# Reading a minibinder interface on a GntR-type protein

An aspartate near the end of a helix is the most distinctive residue of this binding site, a negative charge right beside the hydrophobic side chain of a leucine. It belongs to our target, an HTH GntR-type domain-containing protein from Actinomycetes, which is paired here with a 63-residue helical minibinder. All structures and binding outcomes below are predictions, with no affinity measurements behind them.

Target sequence: MTDRLAGGGQSTSIYDHYRGLIVSGRLGRGERLPTVRQTARDLGVSPGTTARAYKQLEHDGLVVTRTGAGTRVSDTASPLPTEIVDLVRSLARTTARIRVDPHDVMSSLRAELDPSATALVDGE

Starting binder: MTDEEEARRFKKYKEIGKSMTYEEFLRFIDEKEAKAKSADFKRFFRITKHHVQIRNDLENMQQ

Here is the predicted structure of the unmutated complex.
């Protein structure tokens, strides 16, 4: 059982999932997100928690909100290359199949992507 | 598709999913997305899958 500190954790989870959907291209430029109210209803969380996540997505340039048109993926959002997305999906499938703790996978990936670690491997 | 119709459809699929494991349900939604002919329905199924995943994550956080 994995425990996480409460508070803003729900909003962070919503943000992270939508960020992933957008950068993977599963929700493309100009495509509409559900309203805050609909997402809150679907997820069983407060509209305030959902609104906070949507505001963070907008602050980070991933979505835009227009009165009367709702919230849509920003035209300037830049999805990850398909090659990277395919590797991420493959990693997720393998992690689940072998039953490796996803926390360990994410920590290991962070270490591998650290620019300091990359620089140590290749002396120029 | 209207916001109320999307909410109604999500609730319907959530009910269908009660008879499946989490992994079976995600696969079922993937099949629905693949078979959907319109971009709107494909979008709906993509979002539905992610909302199911978010709900699962949120339930684990509350334990």
């Amino acid at each position: 059982m994995t425990d996480r500190l409460a508070g803003g954790g729900q909003s962070t989870s919503i943000y992270d999932h939508y960020r992933g959907l957008i950068v993977s291209g599963r929700l493309g430029r100009g495509e509409r997100l559900p309203t805050v109210r609909q997402t809150a209803r679907d997820l069983g969380v407060s509209p305030g928690t959902t609104a906070r996540a949507y505001k963070q997505l907008e602050h980070d340039g991933l979505v835009v909100t227009r009165t009367g048109a709702g919230t849509r993926v920003s035209d300037t959002a830049s999805p990850l290359p398909t090659e990277i997305v395919d590797l991420v999906r493959s990693l997720a499938r393998t992690t689940a199949r072998i039953r490796v703790d996803p926390h360990d996978v994410m920590s290991s990936l962070r270490a591998e992507l650290d620019p300091s670690a990359t620089a140590l491997v290749d002396g120029e | 598709m209207t916001d109320e119709e999307e909410a109604r459809r999500f609730k319907k699929y959530k009910e269908i999913g009660k008879s499946m494991t989490y992994e079976e349900f995600l696969r079922f939604i993937d099949e629905k997305e693949a078979k959907a002919k319109s971009a709107d329905f494909k979008r709906f199924f993509r979002i539905t899958k992610h909302h199911v995943q978010i709900r699962n994550d949120l339930e684990n956080m509350q334990q």

In the starting model, the binder's third helix supplies most of the interface. Its His51 and Arg55 hydrogen-bond to that aspartate, target Asp42, and lean against the neighboring Leu43. Helix 1 also reaches Asp42, through Phe10, and its acidic residues pair with target Arg32.

Each trial makes one substitution in the parent sequence, meaning the best design so far, and is compared with it. A substitution is carried forward only if it ranks better.

## Trial 1: Q53D

Q53D, in helix 3, is computed to be unfavorable. The binder's Gln53 only grazes target His17, and the shorter aspartate finds no lasting partner. So little contact is lost that the cost may lie elsewhere, perhaps in the added negative charge or in aspartate's weaker tendency to form a helix.

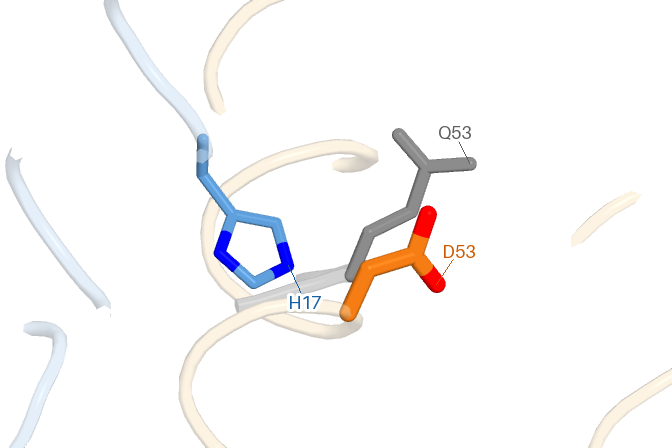
Q53D beside target His17, with the old side chain in gray, the new one in orange and the target residue in blue. These views use one predicted model apiece and draw its polar contacts as dashes; only those that persist from model to model count as bonds in the text.

## Trial 2: F25Q

With F25Q in helix 2, predicted binding is stronger, and this variant becomes the parent sequence. Neither the aromatic ring nor the polar amide has a stable contact with the target, but new interactions appear elsewhere. Binder Phe10 settles against target Pro34, binder Lys14 hydrogen-bonds to the backbone of target Asp42, and binder Asp40 forms a salt bridge with target Arg32. The effect is presumably indirect, possibly a shift in how the helices sit together.

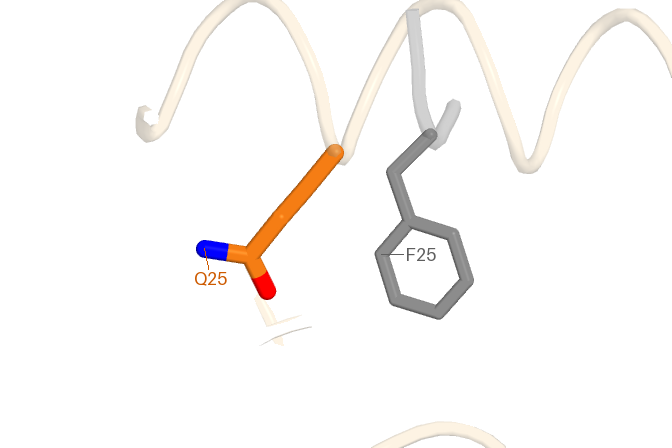
F25Q, with no target residue close enough to be drawn.

## Trial 3: F10K

F10K ranks worse than the parent sequence. From helix 1, the binder's Phe10 rests on target Pro34 and Asp42, whereas lysine keeps only the Asp42 contact. A positive charge near an aspartate looks attractive, yet no salt bridge appears. The likely cost is the loss of hydrophobic contact with the proline ring.

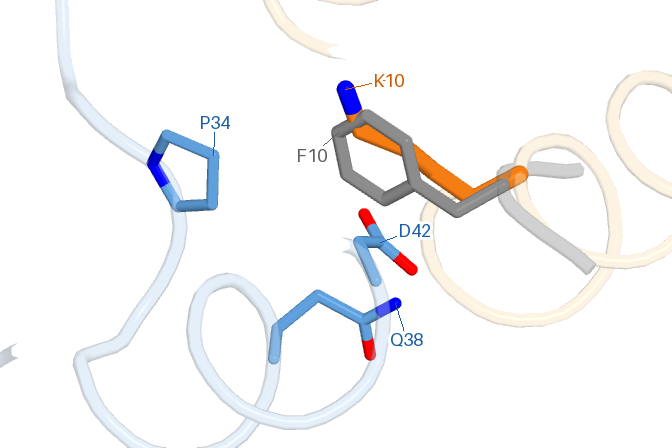
F10K with target Pro34, Gln38 and Asp42.

## Trial 4: D40P

D40P leaves predicted binding about the same. Proline removes the salt bridge between binder Asp40 and target Arg32, while binder Lys14 gains a hydrogen bond to the backbone of target Arg41. These changes may offset each other, or the salt bridge may simply be worth little. Position 40 lies near the start of helix 3, where a proline is generally easier to accommodate than in mid-helix.

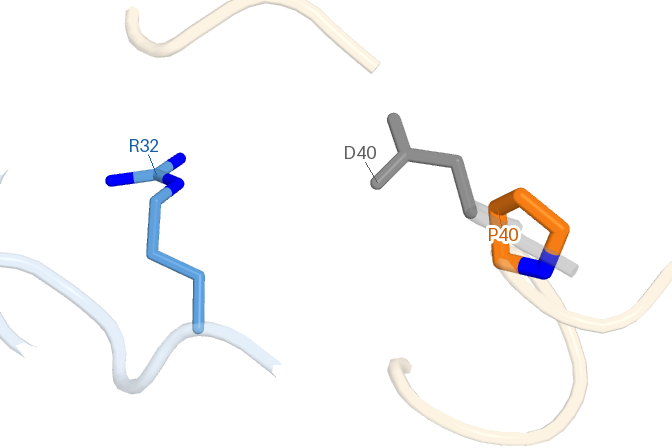
D40P with target Arg32.

## Trial 5: R55K

Predicted binding is far weaker with R55K. In helix 3, binder Arg55 forms a salt bridge with target Asp42, hydrogen-bonds to its backbone and lies against target Leu43. Lysine carries the same charge but merely brushes those residues. The contacts that binder Phe10, Lys14 and Asp40 gained in trial 2 also disappear.

Arginine's broad, flat guanidinium group can engage a carboxylate and a backbone carbonyl together, which is harder for lysine's compact amine. That geometry probably helps seat the surrounding interface.

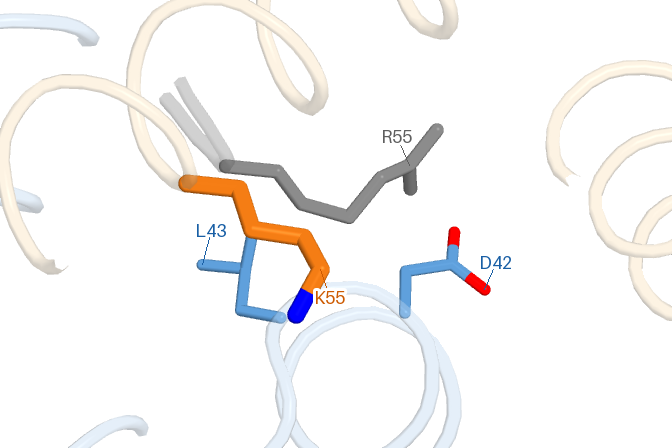
R55K with target Asp42 and Leu43.

## Trial 6: H51F

H51F, one turn earlier in helix 3, is computed to be unfavorable. Binder His51 hydrogen-bonds to target Tyr18 and Asp42 while nestling among Tyr18, Thr39 and Leu43. Phenylalanine touches target Pro34, Thr39, Asp42 and Leu43, but its ring has no nitrogens to make those hydrogen bonds. Binder Phe10 also loses its hold on target Pro34 and Asp42, and binder Asp40 loses its salt bridge. This pocket seems to need polar partners as well as a ring to fill it.

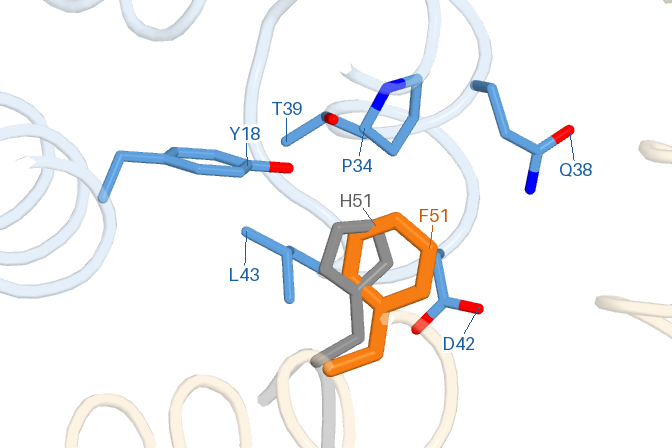
H51F among target Tyr18, Pro34, Gln38, Thr39, Asp42 and Leu43.

## Trial 7: H50A

H50A ranks better and joins F25Q in the parent sequence. At this helix 3 position, alanine's methyl group preserves the contact that histidine makes with target Leu21. Farther along, binder Asp57 gains a hydrogen bond to target Ser13, while binder Arg43 loses contact with target Leu27. A small nonpolar side chain may let the helix settle more comfortably against Leu21, and alanine's strong preference for helices could also help.

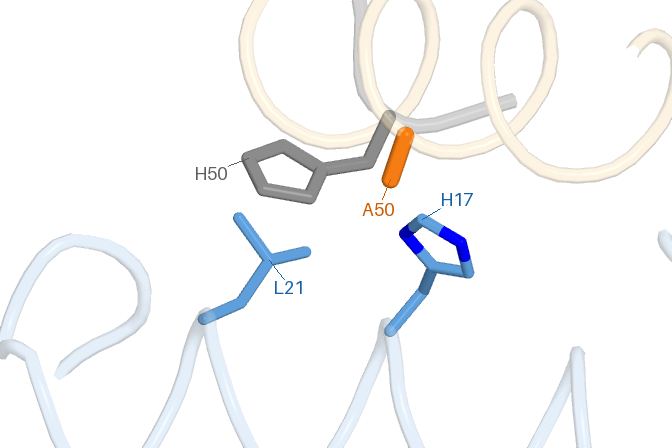
H50A with target His17 and Leu21.

## Trial 8: F10L

F10L is computed to be neutral, so Phe10 stays in helix 1. Leucine gives up the contact with target Asp42 but keeps the one with Pro34. Lysine in trial 3 does the reverse and ranks worse. Together, these variants suggest that the main job of binder position 10 is to cover the proline with a hydrophobic group, which need not be aromatic.

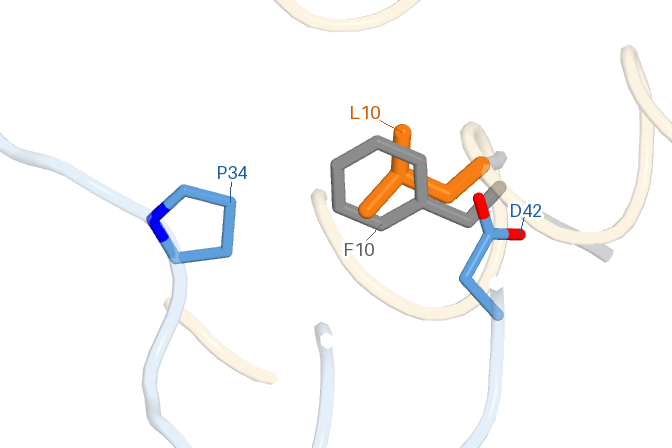
F10L with target Pro34 and Asp42.

## Trial 9: R27A

The ranking holds level with R27A. Neither arginine nor alanine at this helix 2 position keeps in touch with the target, which is consistent with a long, charged side chain being removable at no clear cost.

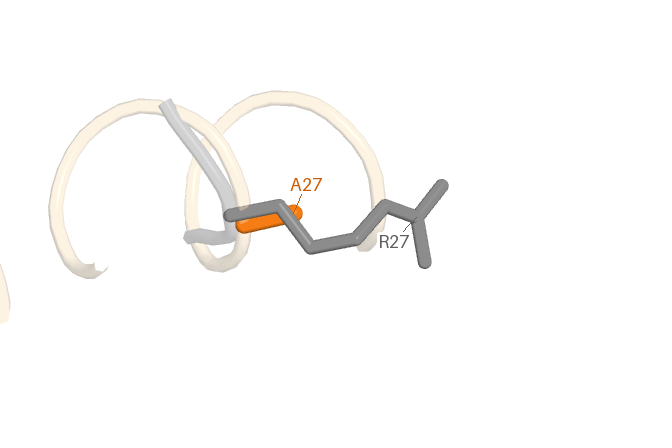
R27A, with no target residue near enough to appear.

## Trial 10: D57E

D57E makes no appreciable difference to predicted binding. Binder Asp57, toward the end of helix 3, hydrogen-bonds to target Ser13 and His17, and glutamate does the same. There appears to be enough room for an extra methylene group while the carboxylate keeps its partners.

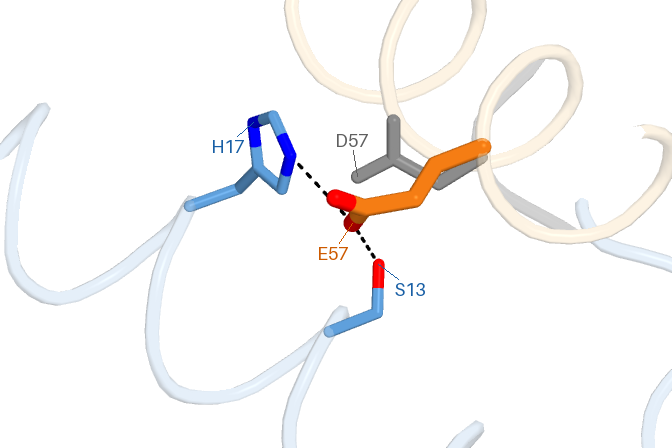
D57E with target Ser13 and His17.

## Trial 11: Q62N

Q62N ranks alongside the parent sequence. The substitution shortens an amide side chain at the tip of helix 3, next to the binder's last residue. Neither version engages the target consistently, so there is probably little to gain or lose in the exchange.

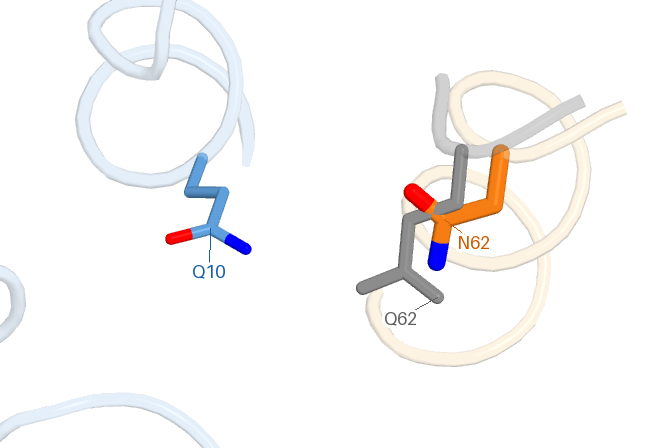
Q62N with target Gln10.

## Trial 12: M61L

With M61L, predicted binding is essentially unchanged. Binder Met61, late in helix 3, lies over target Gly9, and leucine takes up the same contact. Glycine has no side chain and leaves a shallow patch on the target helix, which either nonpolar residue seems able to cover.

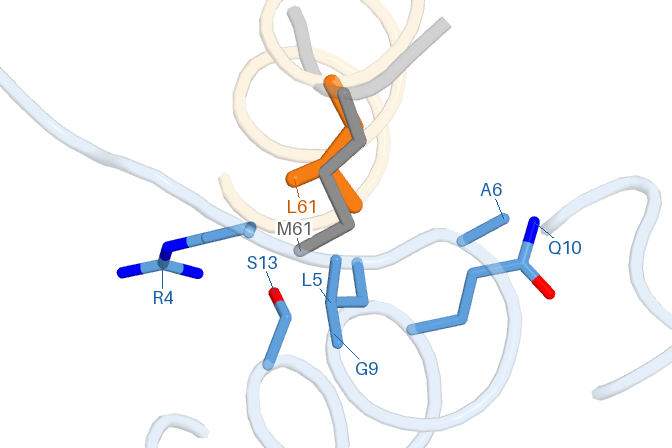
M61L with target Gly9 and nearby residues, including Leu5, Gln10 and Ser13.

## Trial 13: K14Y

K14Y, in helix 1, comes out about even in the ranking. In the current parent sequence, binder Lys14 hydrogen-bonds to the backbone of target Arg41 and Asp42, whereas tyrosine only skims Asp42. The contacts alone do not explain why this loss is tolerated. One possibility is that such bonds bring little net benefit when water can take their place.

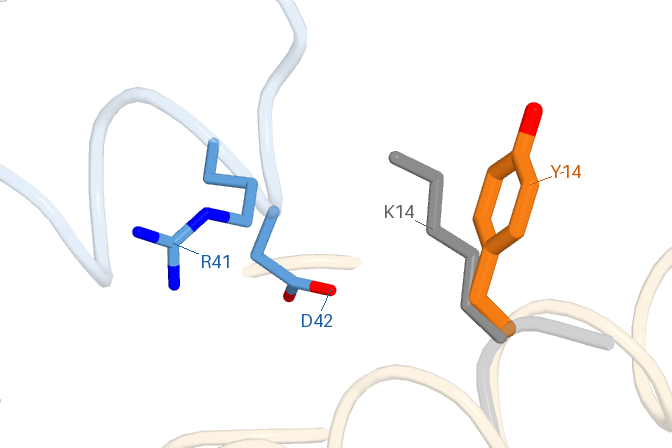
K14Y with target Arg41 and Asp42.

## Trial 14: L58I

L58I is computed to be neither favorable nor unfavorable. Both side chains reach from helix 3 to rest against target Gln10. They have the same size and differ in where they branch, so this contact appears to tolerate a modest change of shape.

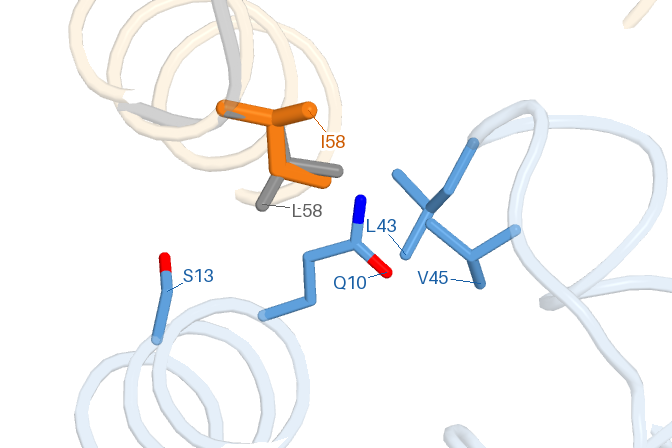
L58I with target Gln10, Ser13, Leu43 and Val45.

## Trial 15: I54V

Predicted binding stays much the same with I54V. Binder Ile54, on the contact face of helix 3, fits among target Ser13, Ile14, His17 and Leu43, and the smaller valine reaches them all. Binder Gln53 also gains a hydrogen bond to target His17. Either branched hydrophobic residue seems adequate here, although the new bond could be masking a small loss in packing.

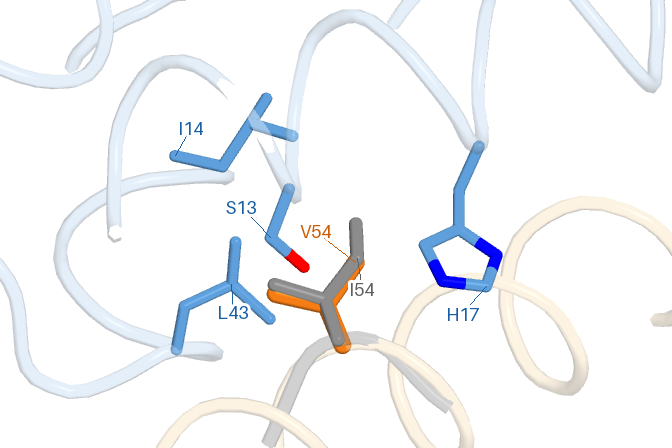
I54V among target Ser13, Ile14, His17 and Leu43.

## Trial 16: D57S

D57S ranks on a par with the parent sequence, which therefore keeps Asp57. Serine retains the hydrogen bond to target Ser13 but drops the one to His17, and binder Arg43 regains contact with target Leu27. Taken with D57E, this suggests that position 57 does not require a negative charge. What aspartate, glutamate and serine share is a polar group that reaches Ser13.

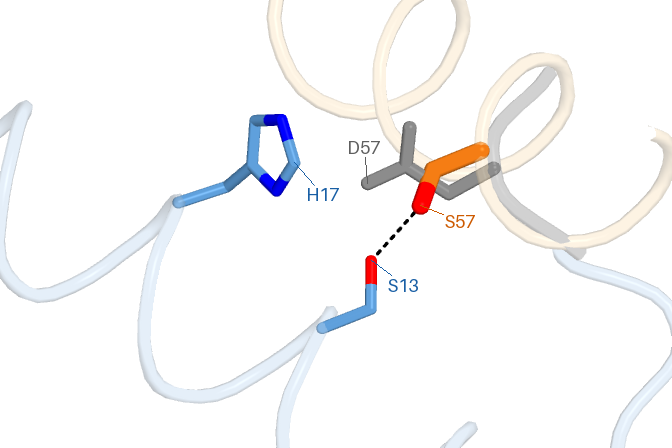
D57S with target Ser13 and His17.

## What this target wants from a binder

The best design overall carries F25Q/H50A, and its predicted binding is far stronger than that of the starting binder. Its interface is modelled with confidence.

Final binder: MTDEEEARRFKKYKEIGKSMTYEEQLRFIDEKEAKAKSADFKRFFRITKAHVQIRNDLENMQQ

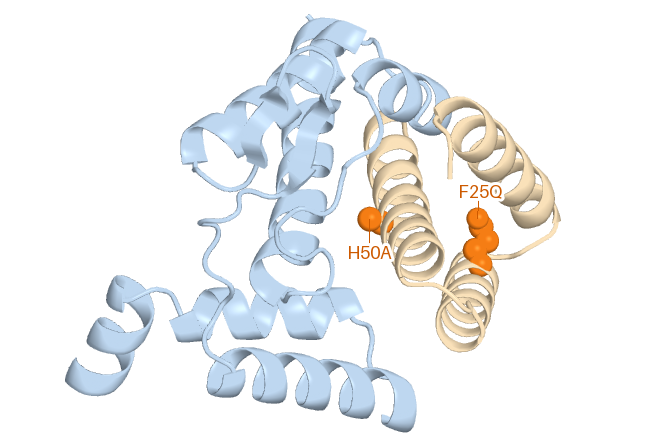
The whole final complex, with the target in pale blue, the binder in pale orange and the F25Q/H50A side chains as orange spheres.

The predictions favor a binder whose third helix meets target Asp42 and Leu43 with precise polar chemistry. That means arginine at binder position 55, engaging both the side chain and backbone of Asp42, and histidine at 51, linking target Tyr18 and Asp42. Keeping only the charge or only a ring falls short: lysine at 55 is the clearest thing to avoid, and phenylalanine at 51 is also computed to be unfavorable.

Around this center, the models favor nonpolar packing. Binder position 10 accepts phenylalanine or leucine against target Pro34 but fares worse with lysine. Position 50 does better with alanine than histidine against target Leu21. Positions 54, 58 and 61 each tolerate the similar hydrophobic residue tried there. Binder Arg43, Arg46 and Ile47 also line the interface, though no trial tests their preferences.

Polar contacts from binder positions 14, 40 and 57 appear more negotiable. Residues with little or no target contact still deserve attention, however: the predictions favor glutamine over phenylalanine at 25, and glutamine over aspartate at 53.